# Fitting a nanobody to the helix and strand of an acylphosphatase

The surface this nanobody covers consists of the end of a helix, a neighbouring strand and the loop that joins them. It offers long polar side chains to lean against and exposed backbone to hydrogen-bond with. The target is an acylphosphatase from Spirabiliibacterium. Every structure and binding outcome here is a computational prediction, not a measurement.

The target sequence: MTLTTQFTVFGRVQGVGFRYFTWQKAMQLGLLGTVRNLSDGSVLIIARGTQTQLDTLSQWLKAGGPRSARIDTLQEHPFTGEFPFQTFKIT

The starting nanobody: QVQLQESGGGLVQAGGSLRLSCAASGTTLPIEVMGWYRQAPGKEREFVATISFSGLEFYADSVKGRFTISRDNAKNTVYLQMNSLKPEDTAVYYCAVLIDVNPRLRIYIRYWGQGTQVTVSS

Modelled complex:
């Protein structure tokens, strides 16, 4: 069974390679979806996969994500919008 | 309101061991993740280890096999057993906790301790 989860991360998360390392992690896990910078300085991640794959990504973010970033606040919830992604990509 | 009390730092010779503790108080909200980060002089703060409420552990590559993280959920306390210490482990060690501050909206905020010095002499 596949699930789709939205993560919004706040902190020092833009301009520090965060999207690249998130893409790398998502590809290693086998997730589909996207990561992108938002205009408020946060980063949006929409990821689809198994519960185990999504839990692994969630725990990685909760642990702080990539070494070069600092995640101060994390929000996560189910995503119900359009999902046009056949791979994981940076947008 | 959230308070973190770190202890267990100090001076130790290379090859020795230390055990850090950090007790969280001032909240009734769930503490999702507890962990340790460190900062050496002139370097960025770096991840060391975390442990989730359910016991899922995560370690930096540089400490795997030498450090063990654990938590006591009844006491809201996290521990870091540091074995086979090396001079490059010298740093201020910071406790951090990730608290679910709005379970309905699943919003998690990280809180930091004041740090405890660990010094490993050669």
């Amino acid at each position: 069974m596949t699930l789709t989860t939205q993560f919004t991360v706040f902190g020092r998360v833009q301009g520090v390679g965060f999207r690249y390392f998130t893409w790398q992690k998502a590809m290693q896990l086998g997730l589909l979806g996207t990561v992108r910078n938002l205009s408020d300085g946060s980063v949006l991640i929409i990821a689809r996969g198994t519960q185990t794959q999504l839990d692994t990504l969630s725990q990685w973010l909760k642990a702080g994500g990539p070494r070069s970033a600092r995640i101060d606040t994390l929000q996560e919830h189910p995503f119900t919008g359009e999902f046009p992604f056949q791979t994981f990509k940076i947008t | 309101q959230v308070q973190l009390q770190e202890s267990g730092g100090g001076l130790v010779q290379a090859g020795g061991s230390l055990r850090l503790s950090c007790a969280a108080s001032g909240t009734t909200l769930p503490i999702e993740v507890m962990g340790w980060y460190r900062q050496a002089p002139g370097k960025e703060r770096e991840f060391v280890a975390t442990i989730s409420f359910s016991g899922l552990e995560f370690y930096a590559d540089s400490v795997k096999g030498r450090f063990t993280i654990s938590r006591d959920n009844a006491k809201n306390t996290v521990y870091l057993q540091m074995n086979s210490l090396k001079p490059e482990d010298t740093a201020v060690y910071y406790c951090a906790v990730l608290i679910d501050v709005n379970p309905r909206l699943r919003i998690y905020i990280r809180y930091w301790g004041q740090g405890t010095q660990v010094t490993v002499s050669s």

Residues are numbered sequentially along each chain, without an antibody numbering scheme. At the outset, the nanobody's CDR3 loop runs along the target strand from Ile71 to Glu76. Its CDR2 faces Gln59 and Ala63 of the target helix, while CDR1 and CDR3 gather around target Lys62. Each candidate is compared with the parent sequence, the best design up to that point.

## CDR3 and the target strand

Does I107L make the nanobody bind more or less avidly? About equally, the prediction says, so the parent sequence stays. Leucine rests against target Gln75 just as isoleucine does in this CDR3 position, and the two are alike in size and hydrophobicity. Elsewhere, binder Tyr108 gains a hydrogen bond to target Lys62, while binder Glu46 loses its salt bridge to target Arg67.

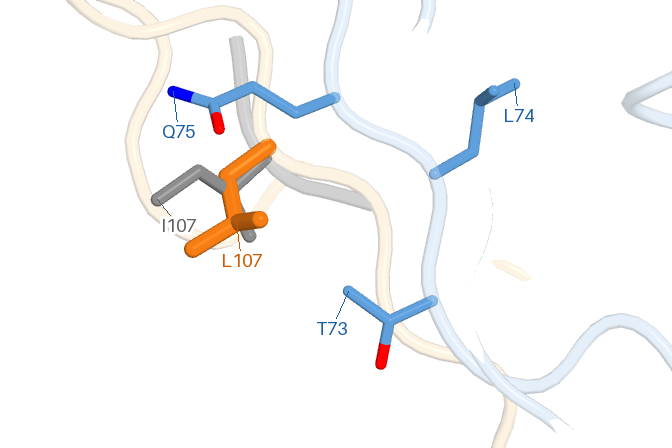
I107L beside target Thr73, Leu74 and Gln75, with the old side chain gray, the new one orange and target residues blue. Dashes in these pictures mark polar contacts in a single prediction; a bond that most other predictions lack is treated as absent in the text.

Should a candidate with L98D, R106T and I107Y be a priority? No, predicted binding falls sharply, and no reliable bound structure emerges. In the parent's CDR3, Leu98 touches target Lys62, Arg106 forms a salt bridge with Glu76, and Ile107 meets Gln75. Losing a hydrophobic contact or a charge pair could hurt, but the edits cannot be judged separately.

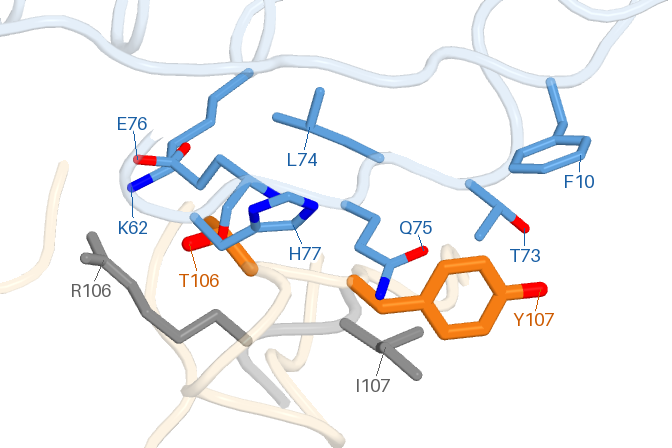
R106T and I107Y laid onto the parent's pose, near target Lys62, Gln75 and Glu76.

Could E32K, S52R and I107F tighten the hold? No, the modelled hold is far looser, with the pose uncertain. Glu32 in CDR1 normally pairs with target Lys62, so a lysine there would bring like charges together. That is a plausible cause, though bulkier residues also arrive near target Gln59 and Gln75.

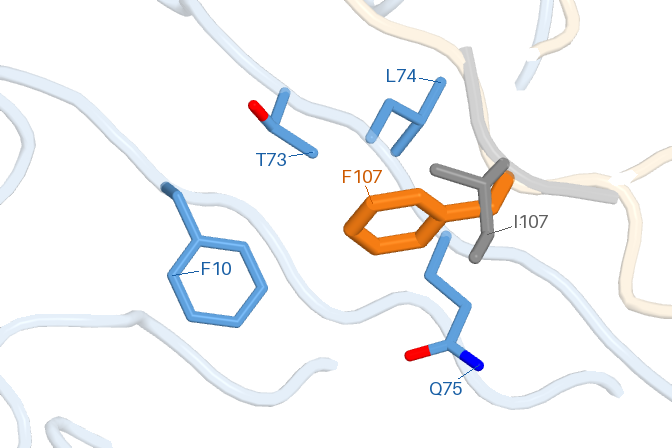
I107F with target Phe10, Thr73, Leu74 and Gln75.

## CDR2 and the end of the helix

Is binding more or less avid with S52L? More avid in the prediction, and this candidate becomes the parent sequence. Serine in CDR2 only grazes target Gln59, whereas leucine lies against it, probably by reaching the nonpolar stem of the glutamine. Binder Phe47 also meets target Arg67, and Tyr108 hydrogen-bonds to Lys62. The gain comes despite binder Tyr37 and Thr50 loosening from target Ala63, and Glu46 from Arg67.

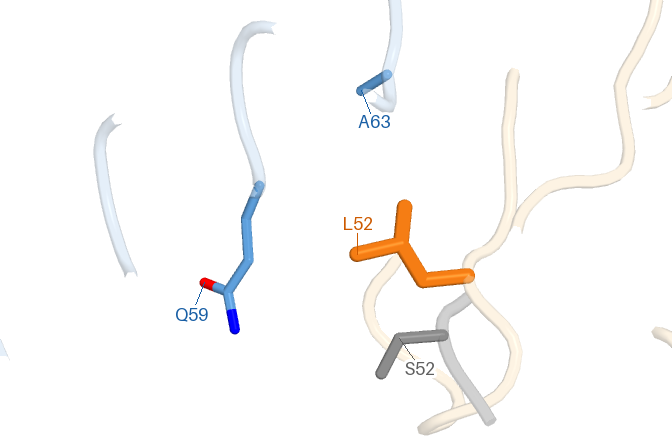
S52L next to target Gln59 and Ala63.

Is F58Y with R110M worth prioritizing? No, computed binding falls. Tyrosine keeps the CDR2 contact with target Ala63. Methionine keeps the CDR3 backbone pairing with target Asp72, but lacks the arginine's hydrogen bonds to the backbone of Lys62 and Ile71. That loss is the likelier explanation, though it is not isolated, and a new salt bridge from binder Glu44 to target Arg12 does not make up the difference.

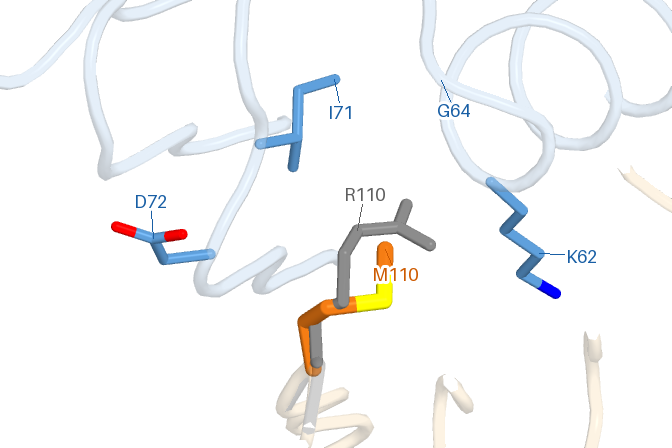
R110M among target Lys62, Gly64, Ile71 and Asp72.

## Around the target's Lys62

Might V33K give a firmer grip? No, the predicted grip is much weaker, and the nanobody cannot be placed with confidence. Val33 in CDR1 is a compact hydrophobic neighbour of target Lys62. A lysine there probably both crowds and repels it.

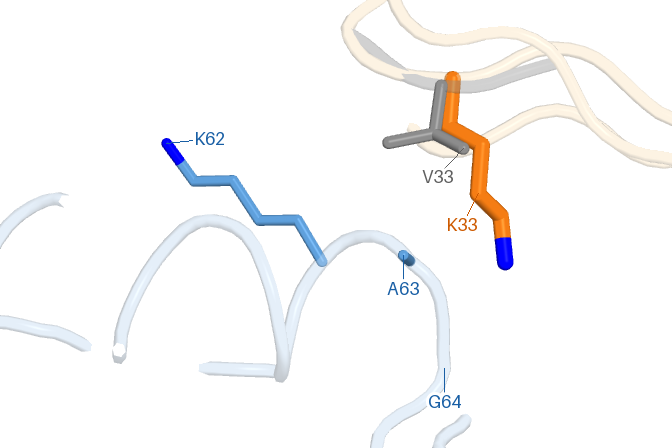
V33K near target Lys62, Ala63 and Gly64.

Do E32W and Y108W together raise or lower avidity? They lower predicted avidity greatly, leaving no dependable pose. The parent's Glu32 forms a salt bridge with target Lys62, while Tyr108 in CDR3 hydrogen-bonds to that lysine and touches Leu74 and Glu76. The tryptophans remove the negative charge and the hydroxyl, and may be too bulky.

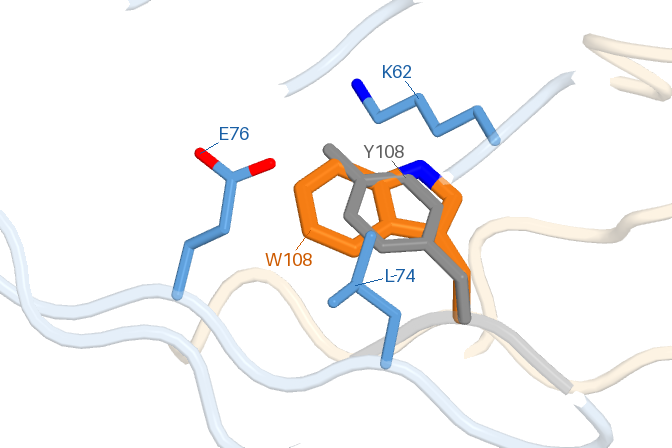
Y108W with target Lys62, Leu74 and Glu76.

Should F58M, L105R and Y108G move up the queue? No, expected binding drops steeply, and the bound arrangement is unresolved. The edits remove binder rings from target Ala63 and from the patch of Lys62, Leu74 and Glu76. Leu105 in CDR3 only brushes Glu76, so the missing rings are the stronger suspects.

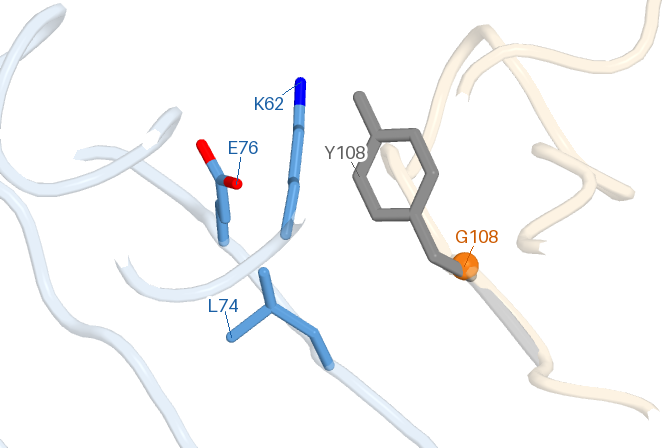
Y108G by target Lys62, Leu74 and Glu76.

Could F58Y, L105T and Y108E strengthen the hold? No, the computed hold is far weaker, again without a trustworthy pose. A glutamate at binder position 108 might pair with target Lys62, but it would also sit near the acidic Glu76 and cover Leu74 poorly. The accompanying edits leave that explanation unproven.

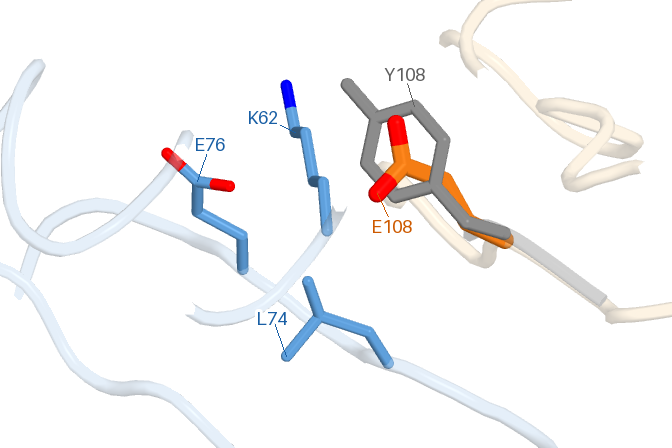
Y108E alongside target Lys62, Leu74 and Glu76.

## The rim and the Gln59–Ala63 patch

Does the candidate with I31V and I109K bind more or less avidly? More avidly, by prediction, and both edits enter the parent sequence. Position 31 in CDR1 has no stable target contact before or after, and position 109 in CDR3 only skims target Asp72 and Thr73. A lysine may suit the nearby aspartate, but the contacts do not explain the gain.

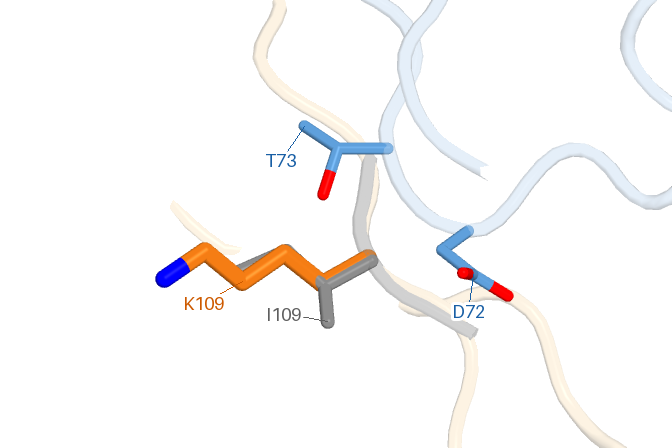
I109K near target Asp72 and Thr73.

Does L52T deserve priority? No, modelled binding falls a long way. Threonine hardly reaches target Gln59, and binder Leu56 loses its contact there too. Like the original serine, threonine seems too short and polar to do the leucine's job.

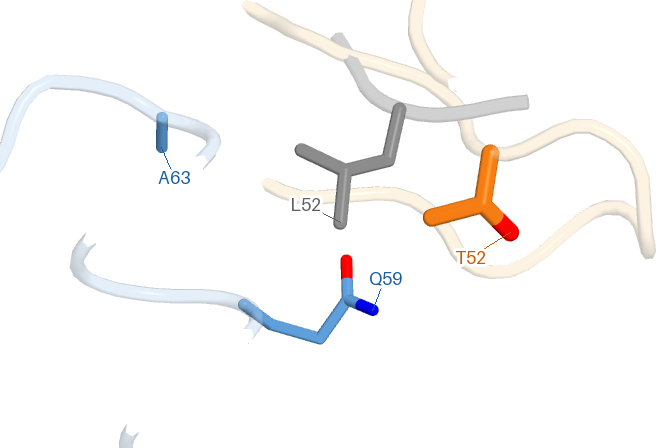
L52T beside target Gln59 and Ala63.

Can T50I tighten the hold? No, the predicted hold is looser. Isoleucine in CDR2 meets target Ala63 more fully than threonine does, but binder Phe47, Leu56 and Phe58 lose their contacts with target Arg67, Gln59 and Ala63, respectively. The larger side chain may prop the surfaces apart.

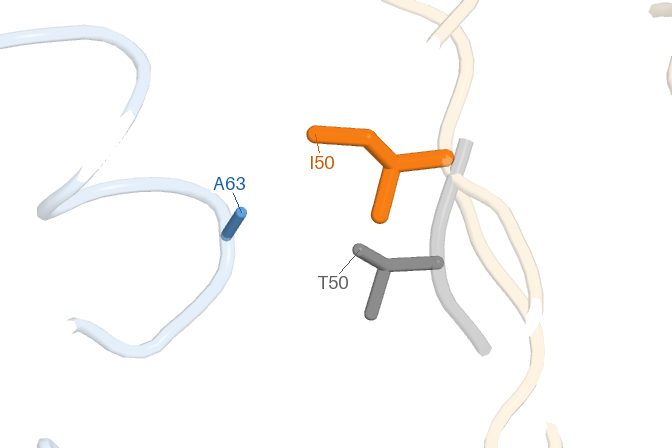
T50I and target Ala63.

Is the F58W variant a more or less avid binder? Less avid, according to the prediction. Tryptophan spans target Gln59 and Ala63, where phenylalanine meets only Ala63, yet binder Phe47 comes away from target Arg67. The bigger ring may gain its reach at the expense of the overall fit.

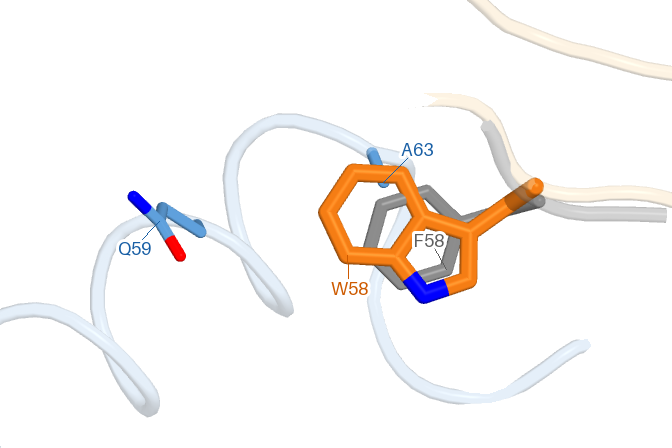
F58W against target Gln59 and Ala63.

## Where the CDR loops meet strand and helix

Should E32F, R106K and Y108R be put forward? No, predicted binding is much poorer, and no credible pose is found. Target Lys62 loses its acidic partner, binder Glu32, and would face an arginine in place of the Tyr108 ring. That seems more disruptive than swapping one positive residue for another beside target Glu76.

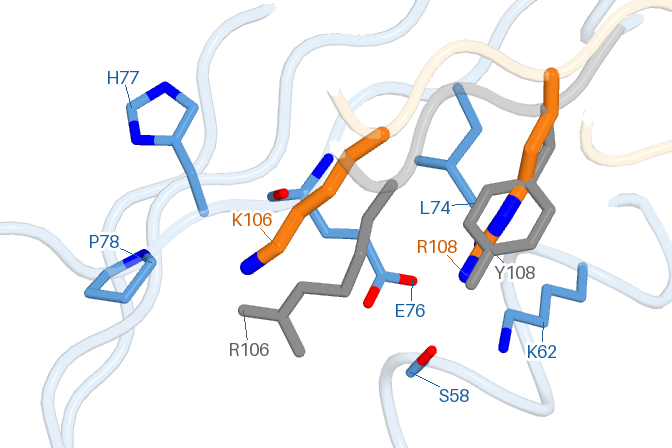
Y108R and R106K laid onto the parent's pose, near target Lys62, Leu74 and Glu76.

Could L98I and I107F secure a tighter hold? No, the modelled hold is much looser. Isoleucine still touches target Lys62, and phenylalanine reaches Thr73 as well as Gln75. However, binder Leu56 leaves target Gln59 and binder Trp112 leaves Arg70, suggesting that the reshaped CDR3 seats the nanobody less well.

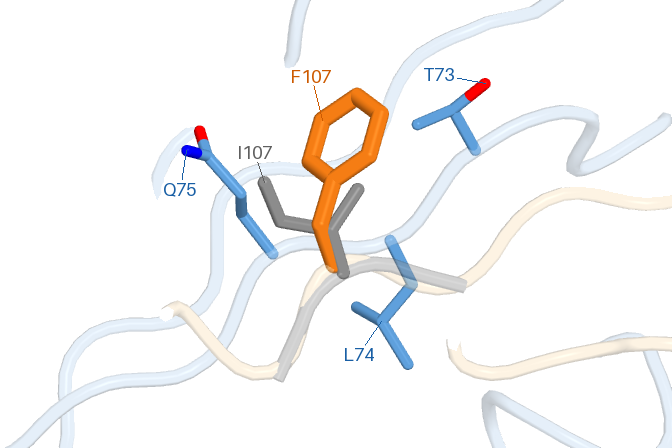
I107F along target Thr73, Leu74 and Gln75.

Do R106H and Y108H make binding more or less avid? Far less avid, as computed. Both histidines keep the backbone pairing with the target strand, but the smaller ring at 108 no longer reaches target Glu76. Binder Glu32 and Leu56 also slip from their contacts on the helix. New bonds from binder Thr50 to the target's Ala63 backbone and from Asp61 to Arg67 do not compensate. Backbone pairing alone appears insufficient.

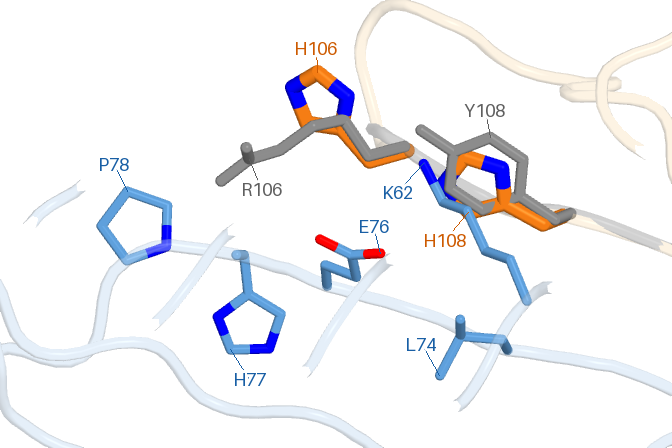
Y108H and R106H with target Lys62, Leu74 and Glu76.

Should T50A, S54T and L56K be prioritized? Yes, predicted binding rises, and these CDR2 edits join the parent sequence. Ala50 nestles against target Ala63, which threonine only grazes, and Lys56 trades leucine's nonpolar contact with target Gln59 for a hydrogen bond. Position 54 has no lasting contact either way. A closer approach and a polar partner for the glutamine are plausible benefits, though no edit earns individual credit.

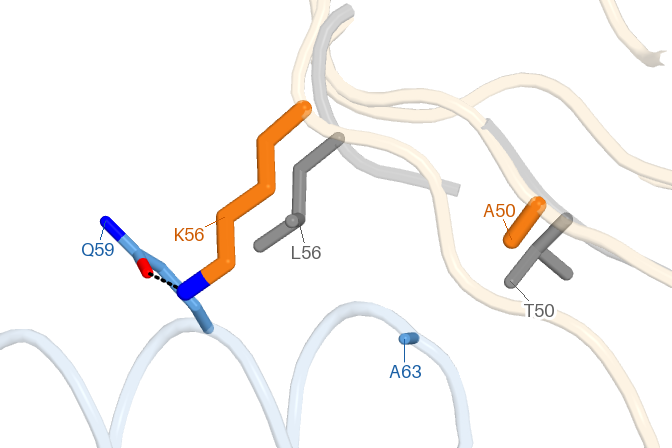
L56K and T50A facing target Gln59 and Ala63.

## What this surface wants

That candidate is the best overall, carrying I31V, T50A, S52L, S54T, L56K and I109K. It is predicted to bind far better than the starting nanobody, with a confidently modelled interface.

Its sequence: QVQLQESGGGLVQAGGSLRLSCAASGTTLPVEVMGWYRQAPGKEREFVAAILFTGKEFYADSVKGRFTISRDNAKNTVYLQMNSLKPEDTAVYYCAVLIDVNPRLRIYKRYWGQGTQVTVSS

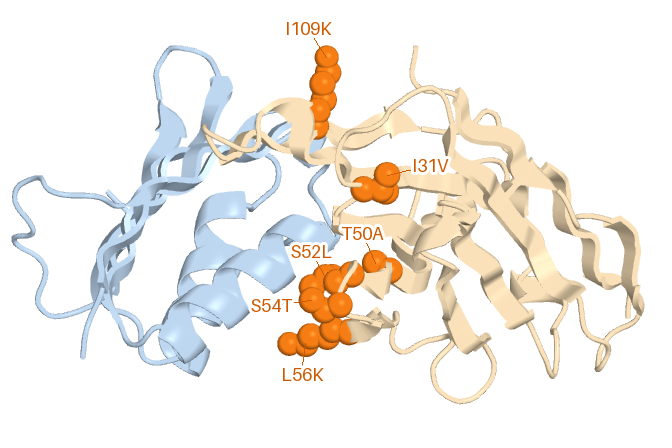
The final complex, with the target pale blue, the binder pale orange and side chains that differ from the start as orange spheres.

At the helix, the predictions favor leucine at binder position 52, against target Gln59, and phenylalanine at 58, over Gln59 and Ala63. A small alanine at 50 and a hydrogen-bonding lysine at 56 also suit this patch, although they are supported only as part of a combination.

Around target Lys62, they favor keeping the acidic Glu32 and the hydrophobic Val33 and Leu98. Along the strand, binder Arg106, Tyr108 and Arg110 pair their backbones with target Glu76, Leu74 and Asp72, while their side chains add a salt bridge, an aromatic surface and hydrogen bonds. Every candidate that replaces Tyr108 fares far worse in prediction, though always with other edits present. Position 107 accepts isoleucine or leucine. In the framework, Glu44, Phe47 and Trp112 meet target Arg12, Arg67 and Arg70.

The predictions argue against lysine at binder position 33, short polar residues at 52, and extra bulk at 50 or 58. On this surface, a larger side chain that adds a contact of its own can cost contacts elsewhere.